Scientist: The target is a SnoaL-like domain-containing protein from Planctomycetia.

Target sequence: MTELEIWIEKQKIHELCARYTLTIDRHDIEGWTDCFTEDASFGFGDVALRGRDKIAAYGQVHKELGSRHLNTSLLFEIDSNGQRATGQSTTVVTFATRQGYKLAFLGRYDDEVLKVDGRWLFSRRWVAADPLPEDPELNLLSTDPELTPLFQRLLDVFQRLGDPA

Starting minibinder: GEMTIEELREKIRKLIKFAIRIAEGQPEAHRKRVKRIVKTYLENKDNKEVAKKVIAALMRFIFYFLTA

Folding the sequences together gives this model.
Amino acid sequence: MTELEIWIEKQKIHELCARYTLTIDRHDIEGWTDCFTEDASFGFGDVALRGRDKIAAYGQVHKELGSRHLNTSLLFEIDSNGQRATGQSTTVVTFATRQGYKLAFLGRYDDEVLKVDGRWLFSRRWVAADPLPEDPELNLLSTDPELTPLFQRLLDVFQRLGDPA
Amino acid sequence: GEMTIEELREKIRKLIKFAIRIAEGQPEAHRKRVKRIVKTYLENKDNKEVAKKVIAALMRFIFYFLTA
């Protein structure tokens, strides 16, 4: 690939990352799920949701949180065949609550993307969470007791449908 | 109504198992936090109030990852 071709493909990958955030945050779960390959995995640590239908089930519950994803610091490297890339990005997730906007997540995605029928799709998206420098339970959405039932439903998706990584 | 101590222990066991899997390959601070919660549970297995606090701490840890 020429340098120009590599640059163009990287811009397409950056648009994939944007489409991911904009679709989940506008509650377009079909559009969000279409960002993944048929057999994609999404997870963290030793826990994975494998396949679009399991990933979509997570998204259907996650949308009820009313998230805003800020995905930036995108760094992708395309393999020599031009059909696969790996990358990292920073992700911050916030939610609006009755008490104001709260931080839900700070960390990064570690990604693998594949070119399928001329389109870049996530084949793997992995969540790596930053430890907070102070007690992370203060002012985090995960500490809001009003959201415990919704968080339990998110956990249920992974416990019922998840696989080892 | 209220969960028995045995029901709380069952829930804790399941949450610990899941928290350990989440912490795999994450920064060390996450594993240390899970280990601290597990230690508190093991030192207080017969105490219902500690069991409830342990459940809350494990759920807050897990939920942090689920919001990504």

Colleague: Every structure and every effect on binding we discuss is predicted by computation, not measured.

Scientist: The first trial is F18M/E24K/M59L/T67S. Binder F18 lies against target V47, L155, F158 and Q159, E24 against G45 and D46, and M59 grazes T148 and Q152. Binder T67 meets target H62, F95, A104 and F151. What happens?

Colleague: Predicted affinity is about the same, so the parent sequence stays. Binder K24 gains a salt bridge to target D46, while M18 loses target F158, and S67 loses target F95 and a hydrogen bond to the A104 backbone. Gains and losses may cancel.

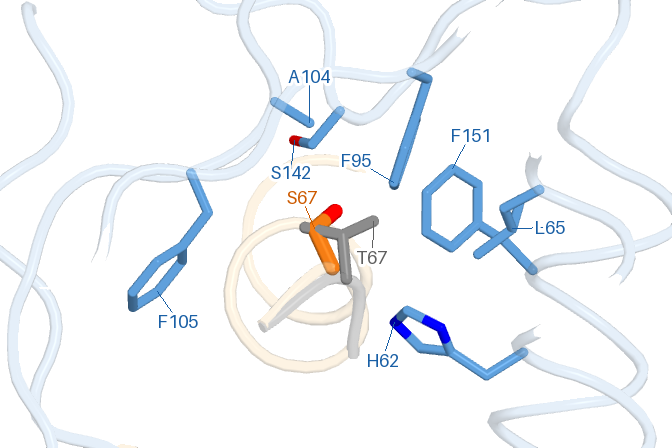
T67S near target H62, F95, A104 and F151, with the old side chain gray, the new one orange and target residues blue. Dashes in these pictures mark polar contacts in a single prediction; the description keeps to bonds found in a majority of the models.

Scientist: What about E24K/Q26S/R60Q/Y64R? Binder E24 touches target G45 and D46, Q26 hydrogen-bonds to the V127 and A129 backbone, and R60 touches T143. Binder Y64 rests on target A104, F105 and A129 and bonds to the L106 and D130 backbone.

Colleague: The set is predicted to be tolerated, without a gain, and is not kept. Binder S26 loses the backbone bonds, while R64 keeps the bond to target D130 and meets L132. The salt bridge from binder K24 to target D46 may offset some losses.

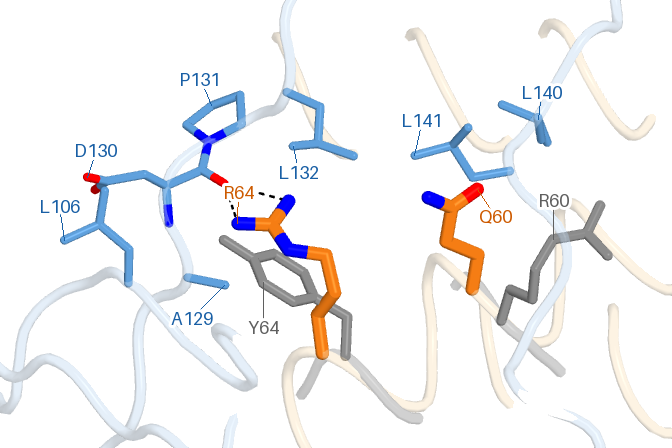
Y64R and R60Q near target L106, A129, D130 and L132.

Scientist: Binder L66 sits among target F44, L154, L155 and F158, its backbone bonded to Y58. How does L66K fare?

Colleague: It is expected to be a far weaker binder. The model cannot place it reliably, so its contacts are unknown. Burying a charge among those hydrophobic side chains is the likely cost.

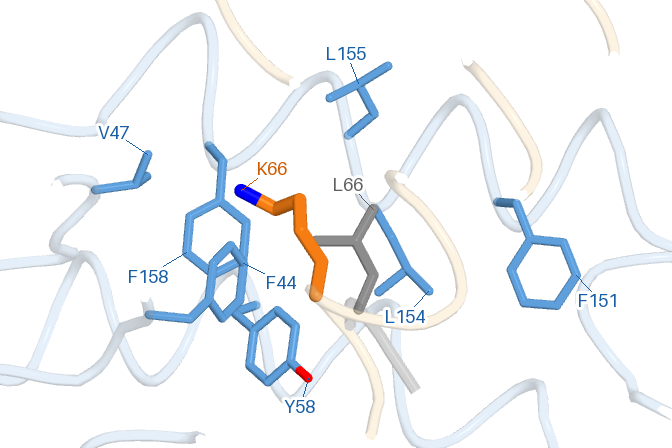
L66K laid onto the earlier design's pose, among target F44, Y58, L154, L155 and F158.

Scientist: Next is A29I/A57Y/F63Y/T67V. Binder A29 touches target P131, and A57 has no steady partner. Binder F63 meets target S142, F151, Q152 and L155, while T67 meets H62, F95, A104 and F151.

Colleague: Computed binding hardly moves, and the parent sequence stands. Binder Y57 hydrogen-bonds to target E134, but Y63 retains only target F151 and L155. Binder V67, lacking a hydroxyl, gives up the bond to target A104 and reaches L65. These look like even trades.

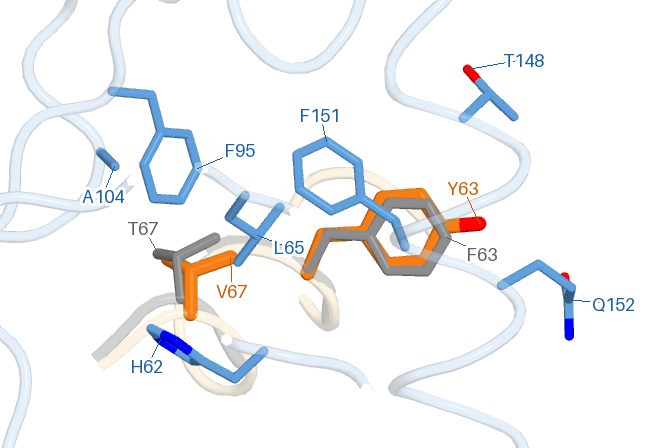
T67V and F63Y near target H62, L65, F95, A104 and F151.

Scientist: And K11Y/Q26E/R60S/L66F? Binder K11 grazes target Q152, Q26 bonds to the V127 and A129 backbone, R60 touches T143, and L66 occupies the pocket by F44 and L154.

Colleague: Predicted affinity increases, and this becomes the parent sequence. Binder F66 keeps the leucine's partners and adds target F151, plausibly filling the pocket better. Binder Y11 and S60 hydrogen-bond to target Q152 and N139 respectively, while E26 loses the backbone bonds. No single mutation can take the credit.

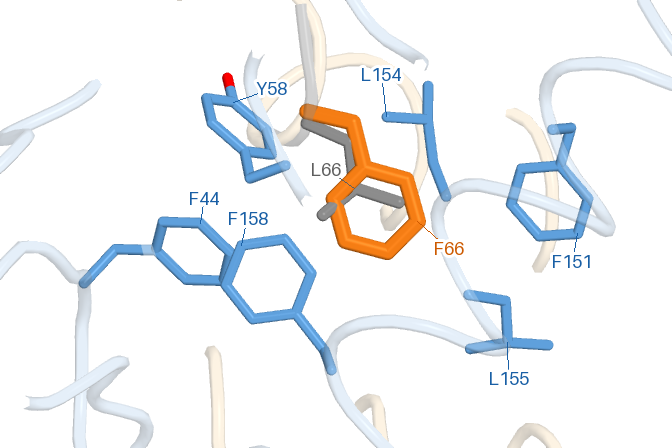
L66F among target F44, Y58, F151, L154, L155 and F158.

Scientist: From there, what does A56E/I62F/F66I/A68L do? Binder A56 skims target N139, I62 touches F151, and F66 fills that pocket. The binder's terminal A68 meets target F105 and V127, its backbone bonded to Y58, H62 and H69.

Colleague: Computed binding goes down sharply. Binder L68 reaches target F42, F44 and Y58 but loses the H62 bond, and binder F62 moves to target L155. Binder I66 keeps the same partners. Crowding at the terminus or a poorer fit of the branched isoleucine could be responsible.

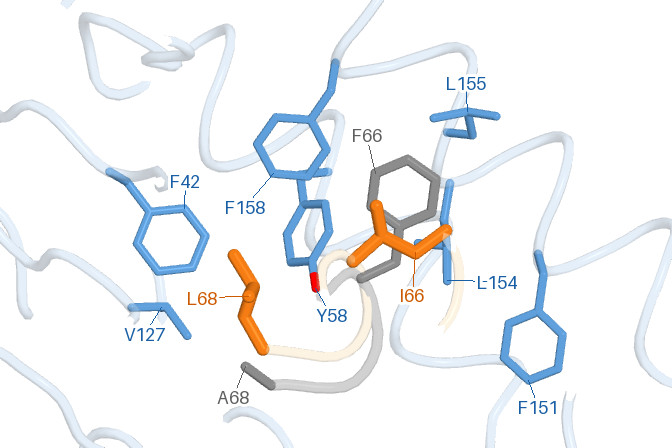
A68L and F66I near target F42, Y58, V127, F151 and F158.

Scientist: Consider F18H/E24K/F63M/Y64I. Binder F18 touches target V47, L155 and F158, and E24 touches D46. Binder F63 now nestles among target L65, F95, L141, L147, F151 and L154, while Y64 covers A104, F105, A129 and L132.

Colleague: This is predicted to be severely damaging, despite the salt bridge from binder K24 to target D46. Binder M63 keeps only target F151, and I64 only target L132, without the tyrosine's hydrogen bonds. Removing neighbouring aromatic rings probably leaves hydrophobic surface poorly covered, though binder H18 may contribute.

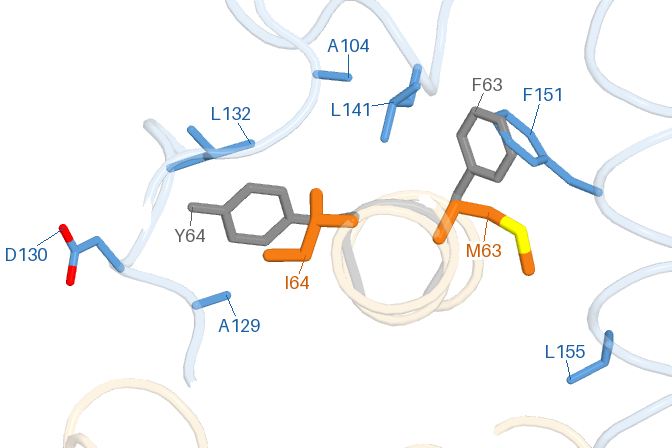
Y64I and F63M near target A104, A129, L132, L141 and F151.

Scientist: Binder K14 hydrogen-bonds to target Q159. What if K14E reverses its charge?

Colleague: Predicted affinity is essentially unchanged, and lysine stays. Binder E14 also bonds to target Q159. A glutamine amide can both donate and accept hydrogen bonds, which may explain why either charge serves.

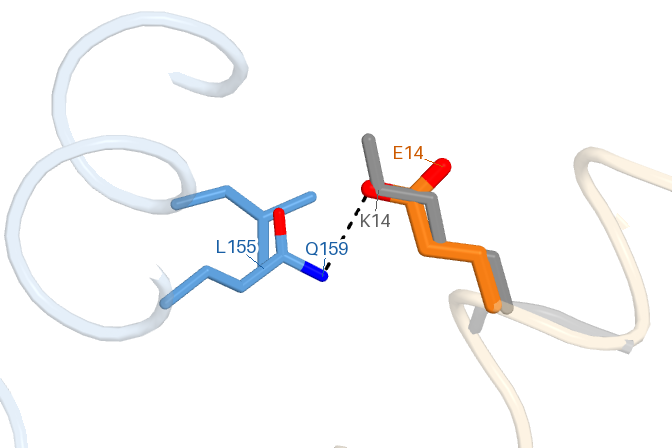
K14E beside target L155 and Q159.

Scientist: How about F18L/R36L/I62N/F63N? Binder F18 contacts target V47, L155 and F158, R36 forms a salt bridge with E134, and I62 and F63 share the target's hydrophobic patch around F151.

Colleague: That is expected to be a weaker binder. Its L18 retains only target V47, its L36 and N62 have no steady partners, and its N63 meets just target S142 and F151. Polar asparagines probably suit this patch poorly, but their effect cannot be separated from the other losses.

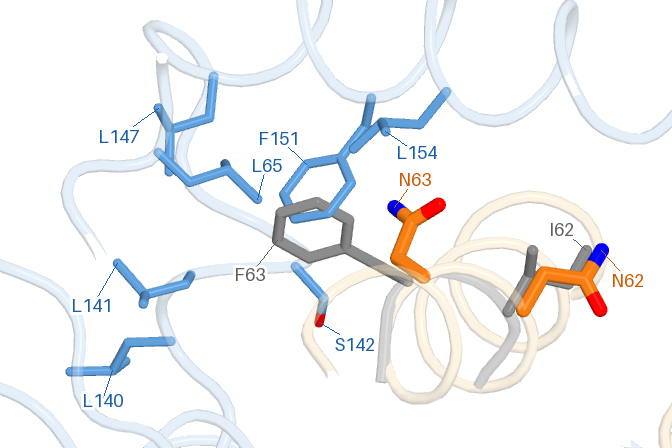
F63N and I62N near target L141, S142, L147, F151 and L154.

Scientist: Then comes K14G/F63V/F65V/A68I. Binder K14 bonds to target Q159, F63 covers the F151 patch, F65 lies on F44 and A129, and A68 meets F105 and V127.

Colleague: Predicted affinity decreases greatly. Binder V63 keeps only target F151, V65 only target F44, and G14 loses the hydrogen bond. Binder I68 adds contacts, including target F42 and F44. The valines may leave gaps, while isoleucine may crowd the terminus.

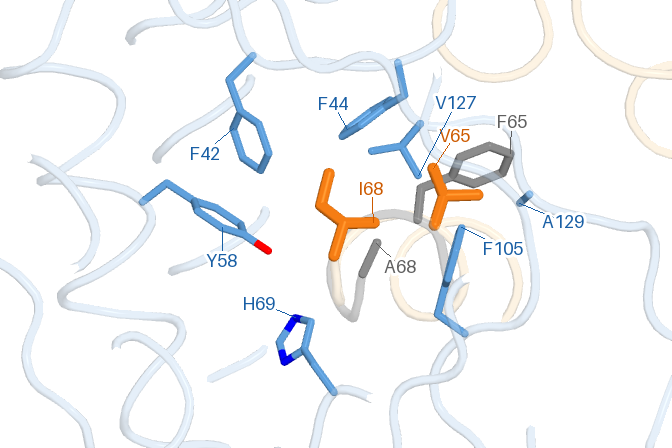
A68I and F65V near target F42, F44, Y58, V127 and A129.

Scientist: What follows from Y11F/F18L/R33V/A68M? Binder Y11 bonds to target Q152, and R33 bonds to the L132 backbone and touches E134. Binder F18 lies on target V47, L155 and F158, and A68 on F105 and V127.

Colleague: Computed binding falls a long way. Binder F11 and V33 lack the groups that make those bonds, and L18 only brushes the target. Binder M68 extends to target F42 and F44 but loses backbone bonds to Y58 and H62. Any of these could matter.

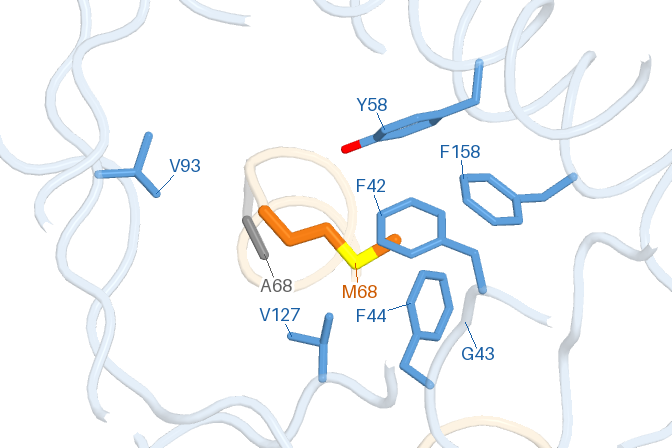
A68M among target F42, F44, Y58 and V127.

Scientist: Binder M59 rests against target L141 and F151. What does M59K do?

Colleague: It is predicted to be tolerated, with no advantage, so methionine stays. Binder K59 still touches target F151 and hydrogen-bonds to T148. Its hydrocarbon stem probably stands in for methionine while its charged tip finds a polar partner.

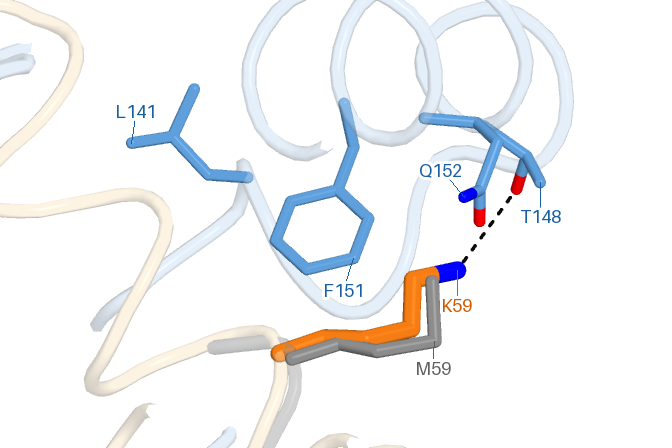
M59K near target L141, T148, F151 and Q152.

Scientist: And F63Y alone, where the binder's ring meets target L65, F95, L141, L147, F151 and L154?

Colleague: Computed binding stays about level, and the parent sequence is retained. Binder Y63 touches only target S142 and F151, so its contacts don't explain the result well. Keeping an aromatic ring may matter more than its exact partners.

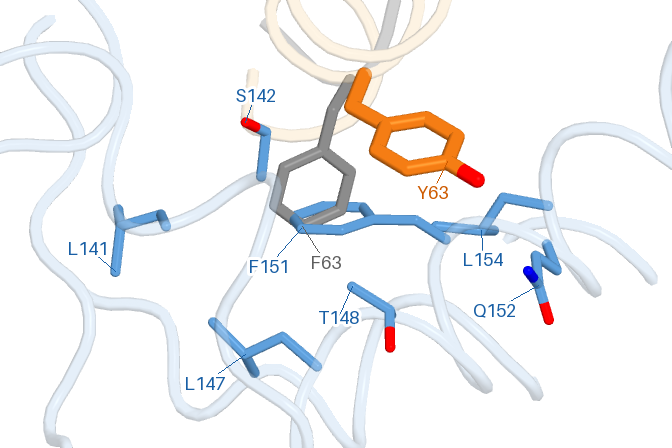
F63Y near target L141, S142, L147, F151 and L154.

Scientist: Binder I22 leans on target F44. What is predicted for I22K?

Colleague: A large decrease in predicted affinity. Binder K22 hydrogen-bonds to the target's F44 backbone, but the whole binder shifts, and its F18 loses target V47 and F158. The isoleucine's hydrophobic contact seems to help seat the first helix.

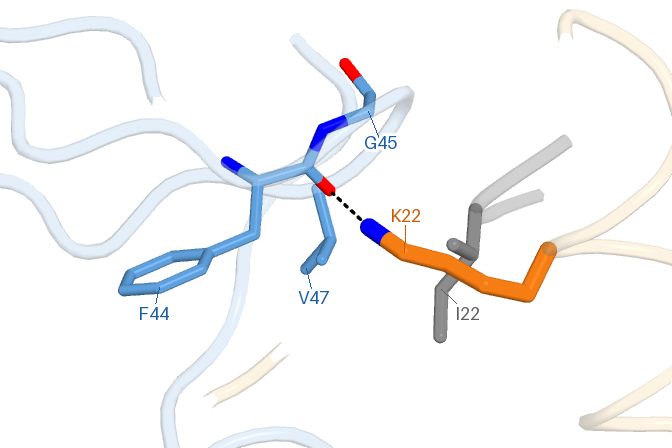
I22K beside target F44, G45 and V47.

Scientist: What about A68K? The binder's alanine touches target F105 and V127, with backbone bonds to Y58, H62 and H69.

Colleague: The variant is expected to be a much weaker binder. Its K68 keeps those bonds, adds one to the target's G43 backbone, and lies among target F42, F44, Y58 and V127. The extra contacts probably cannot pay for putting bulk and charge into an aromatic cavity.

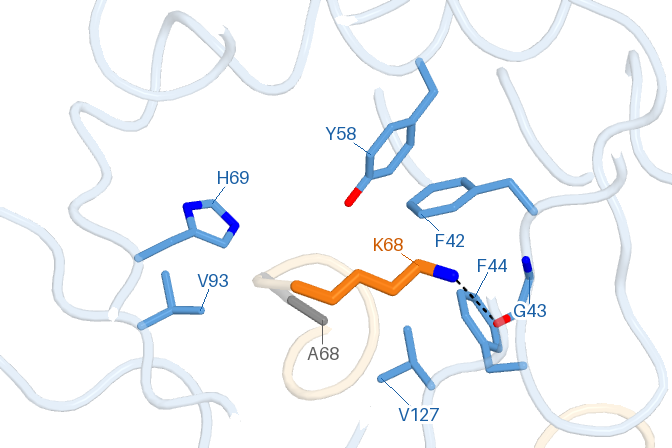
A68K among target F42, G43, F44, Y58 and V127.

Scientist: Binder F18 spans target V47, L155 and F158. How does F18V compare?

Colleague: Computed binding goes down. Binder V18 touches target L155 and Q159 but misses V47 and F158. Valine is probably too short, and its branching is also less favorable in a helix.

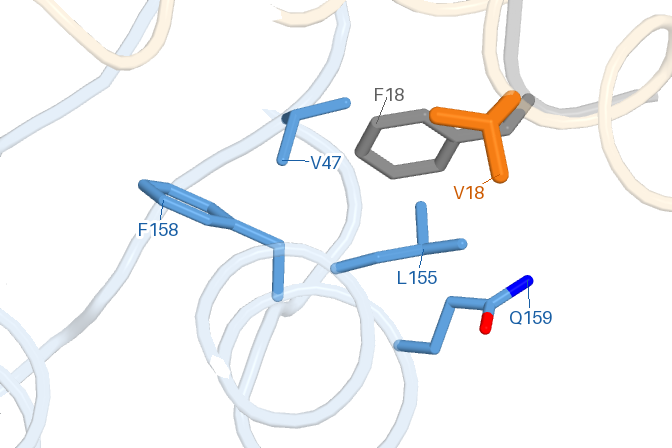
F18V near target V47, L155, F158 and Q159.

Scientist: Now take L15R/E26Y/S60M/T67F. Binder L15 touches target F151, E26 grazes A129, and S60 bonds to N139. Binder T67 meets target F95 and bonds to H62 and A104.

Colleague: Together they are predicted to be highly damaging. Binder Y26 gains contacts around target G45 and V127, and F67 reaches target L65, V93 and L141. However, binder R15 leaves target F151, M60 loses the N139 bond, and binder A68 loses its bonds to target Y58 and H62. The bulky ring next door may displace the terminus, though that is not isolated here.

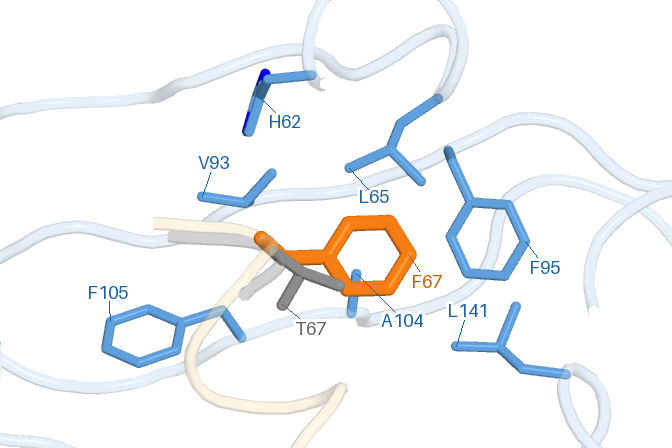
T67F among target H62, L65, V93, F95, A104 and L141.

Scientist: What does F18M do alone, replacing the binder's ring against target V47, L155 and F158?

Colleague: It is predicted to be advantageous and joins the parent sequence. Binder M18 keeps target L155 and F158 and trades V47 for Q159, while binder R21 gains a bond to the target's G162 backbone. A long, flexible side chain may fit best here, reaching target F158 where valine and leucine do not. In the first trial, in a different sequence context, methionine misses that residue and the set brings no gain.

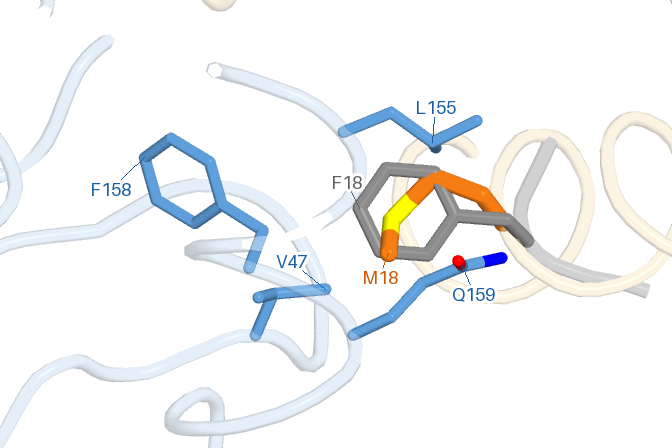
F18M near target V47, L155, F158 and Q159.

Scientist: And I22M, where the binder's isoleucine contacts target F44?

Colleague: Predicted affinity decreases, so isoleucine stays. Binder M22 still touches target F44, and although binder R21 loses its bond to target G162, other bonds appear. The contacts offer no clear explanation, but isoleucine's shape may simply fit better.

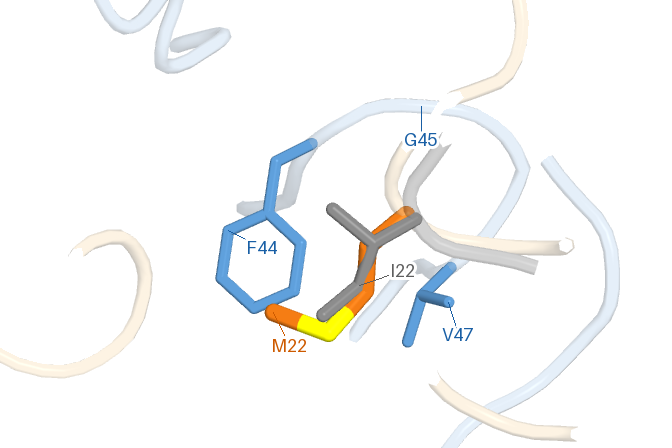
I22M beside target F44, G45 and V47.

Scientist: Which design comes out best overall?

Colleague: The one carrying K11Y/F18M/Q26E/R60S/L66F, which is expected to be a far stronger binder than the start and has a confidently modelled interface.

Final sequence: GEMTIEELREYIRKLIKMAIRIAEGEPEAHRKRVKRIVKTYLENKDNKEVAKKVIAALMSFIFYFFTA

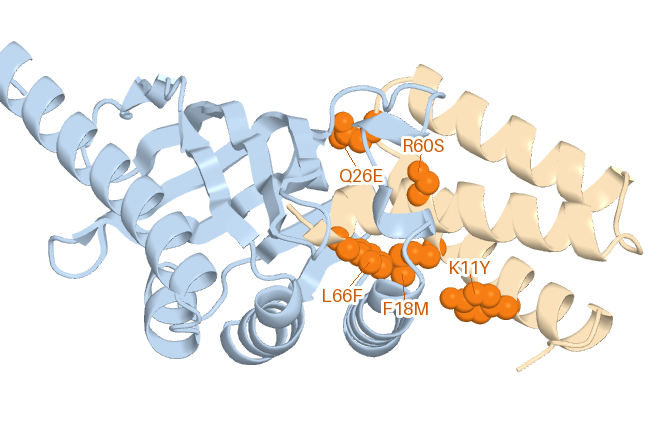
The whole final complex, with the target pale blue, the binder pale orange and side chains that differ from the start as orange spheres.

Scientist: So what does this target want from a binder?

Colleague: The predictions favor a hydrophobic, largely aromatic end to the binder's third helix. Binder F66 fills the pocket formed by target F44, F151, L154, L155 and F158. Beside it, binder position 63 accepts phenylalanine or tyrosine, while Y64 and F65 cover the target around A104, A129 and F44. The evidence for those last two comes only from combined mutations, and one tolerated set includes Y64R.

At the binder's tip they favor small residues: threonine at 67, with serine or valine tolerated in combinations, and alanine at 68, leaving the backbone to hydrogen-bond to target H62 and H69. On the first helix, they favor binder I22 against target F44, and binder M18 against target L155 and F158. Binder positions 14 and 59 can carry a charge.

The things to avoid in the binder are lysine at 22, 66 or 68, methionine at 22 and valine at 18. Predicted affinity also decreases in every trial that enlarges residue 68 or removes the ring at 63, even when new contacts appear.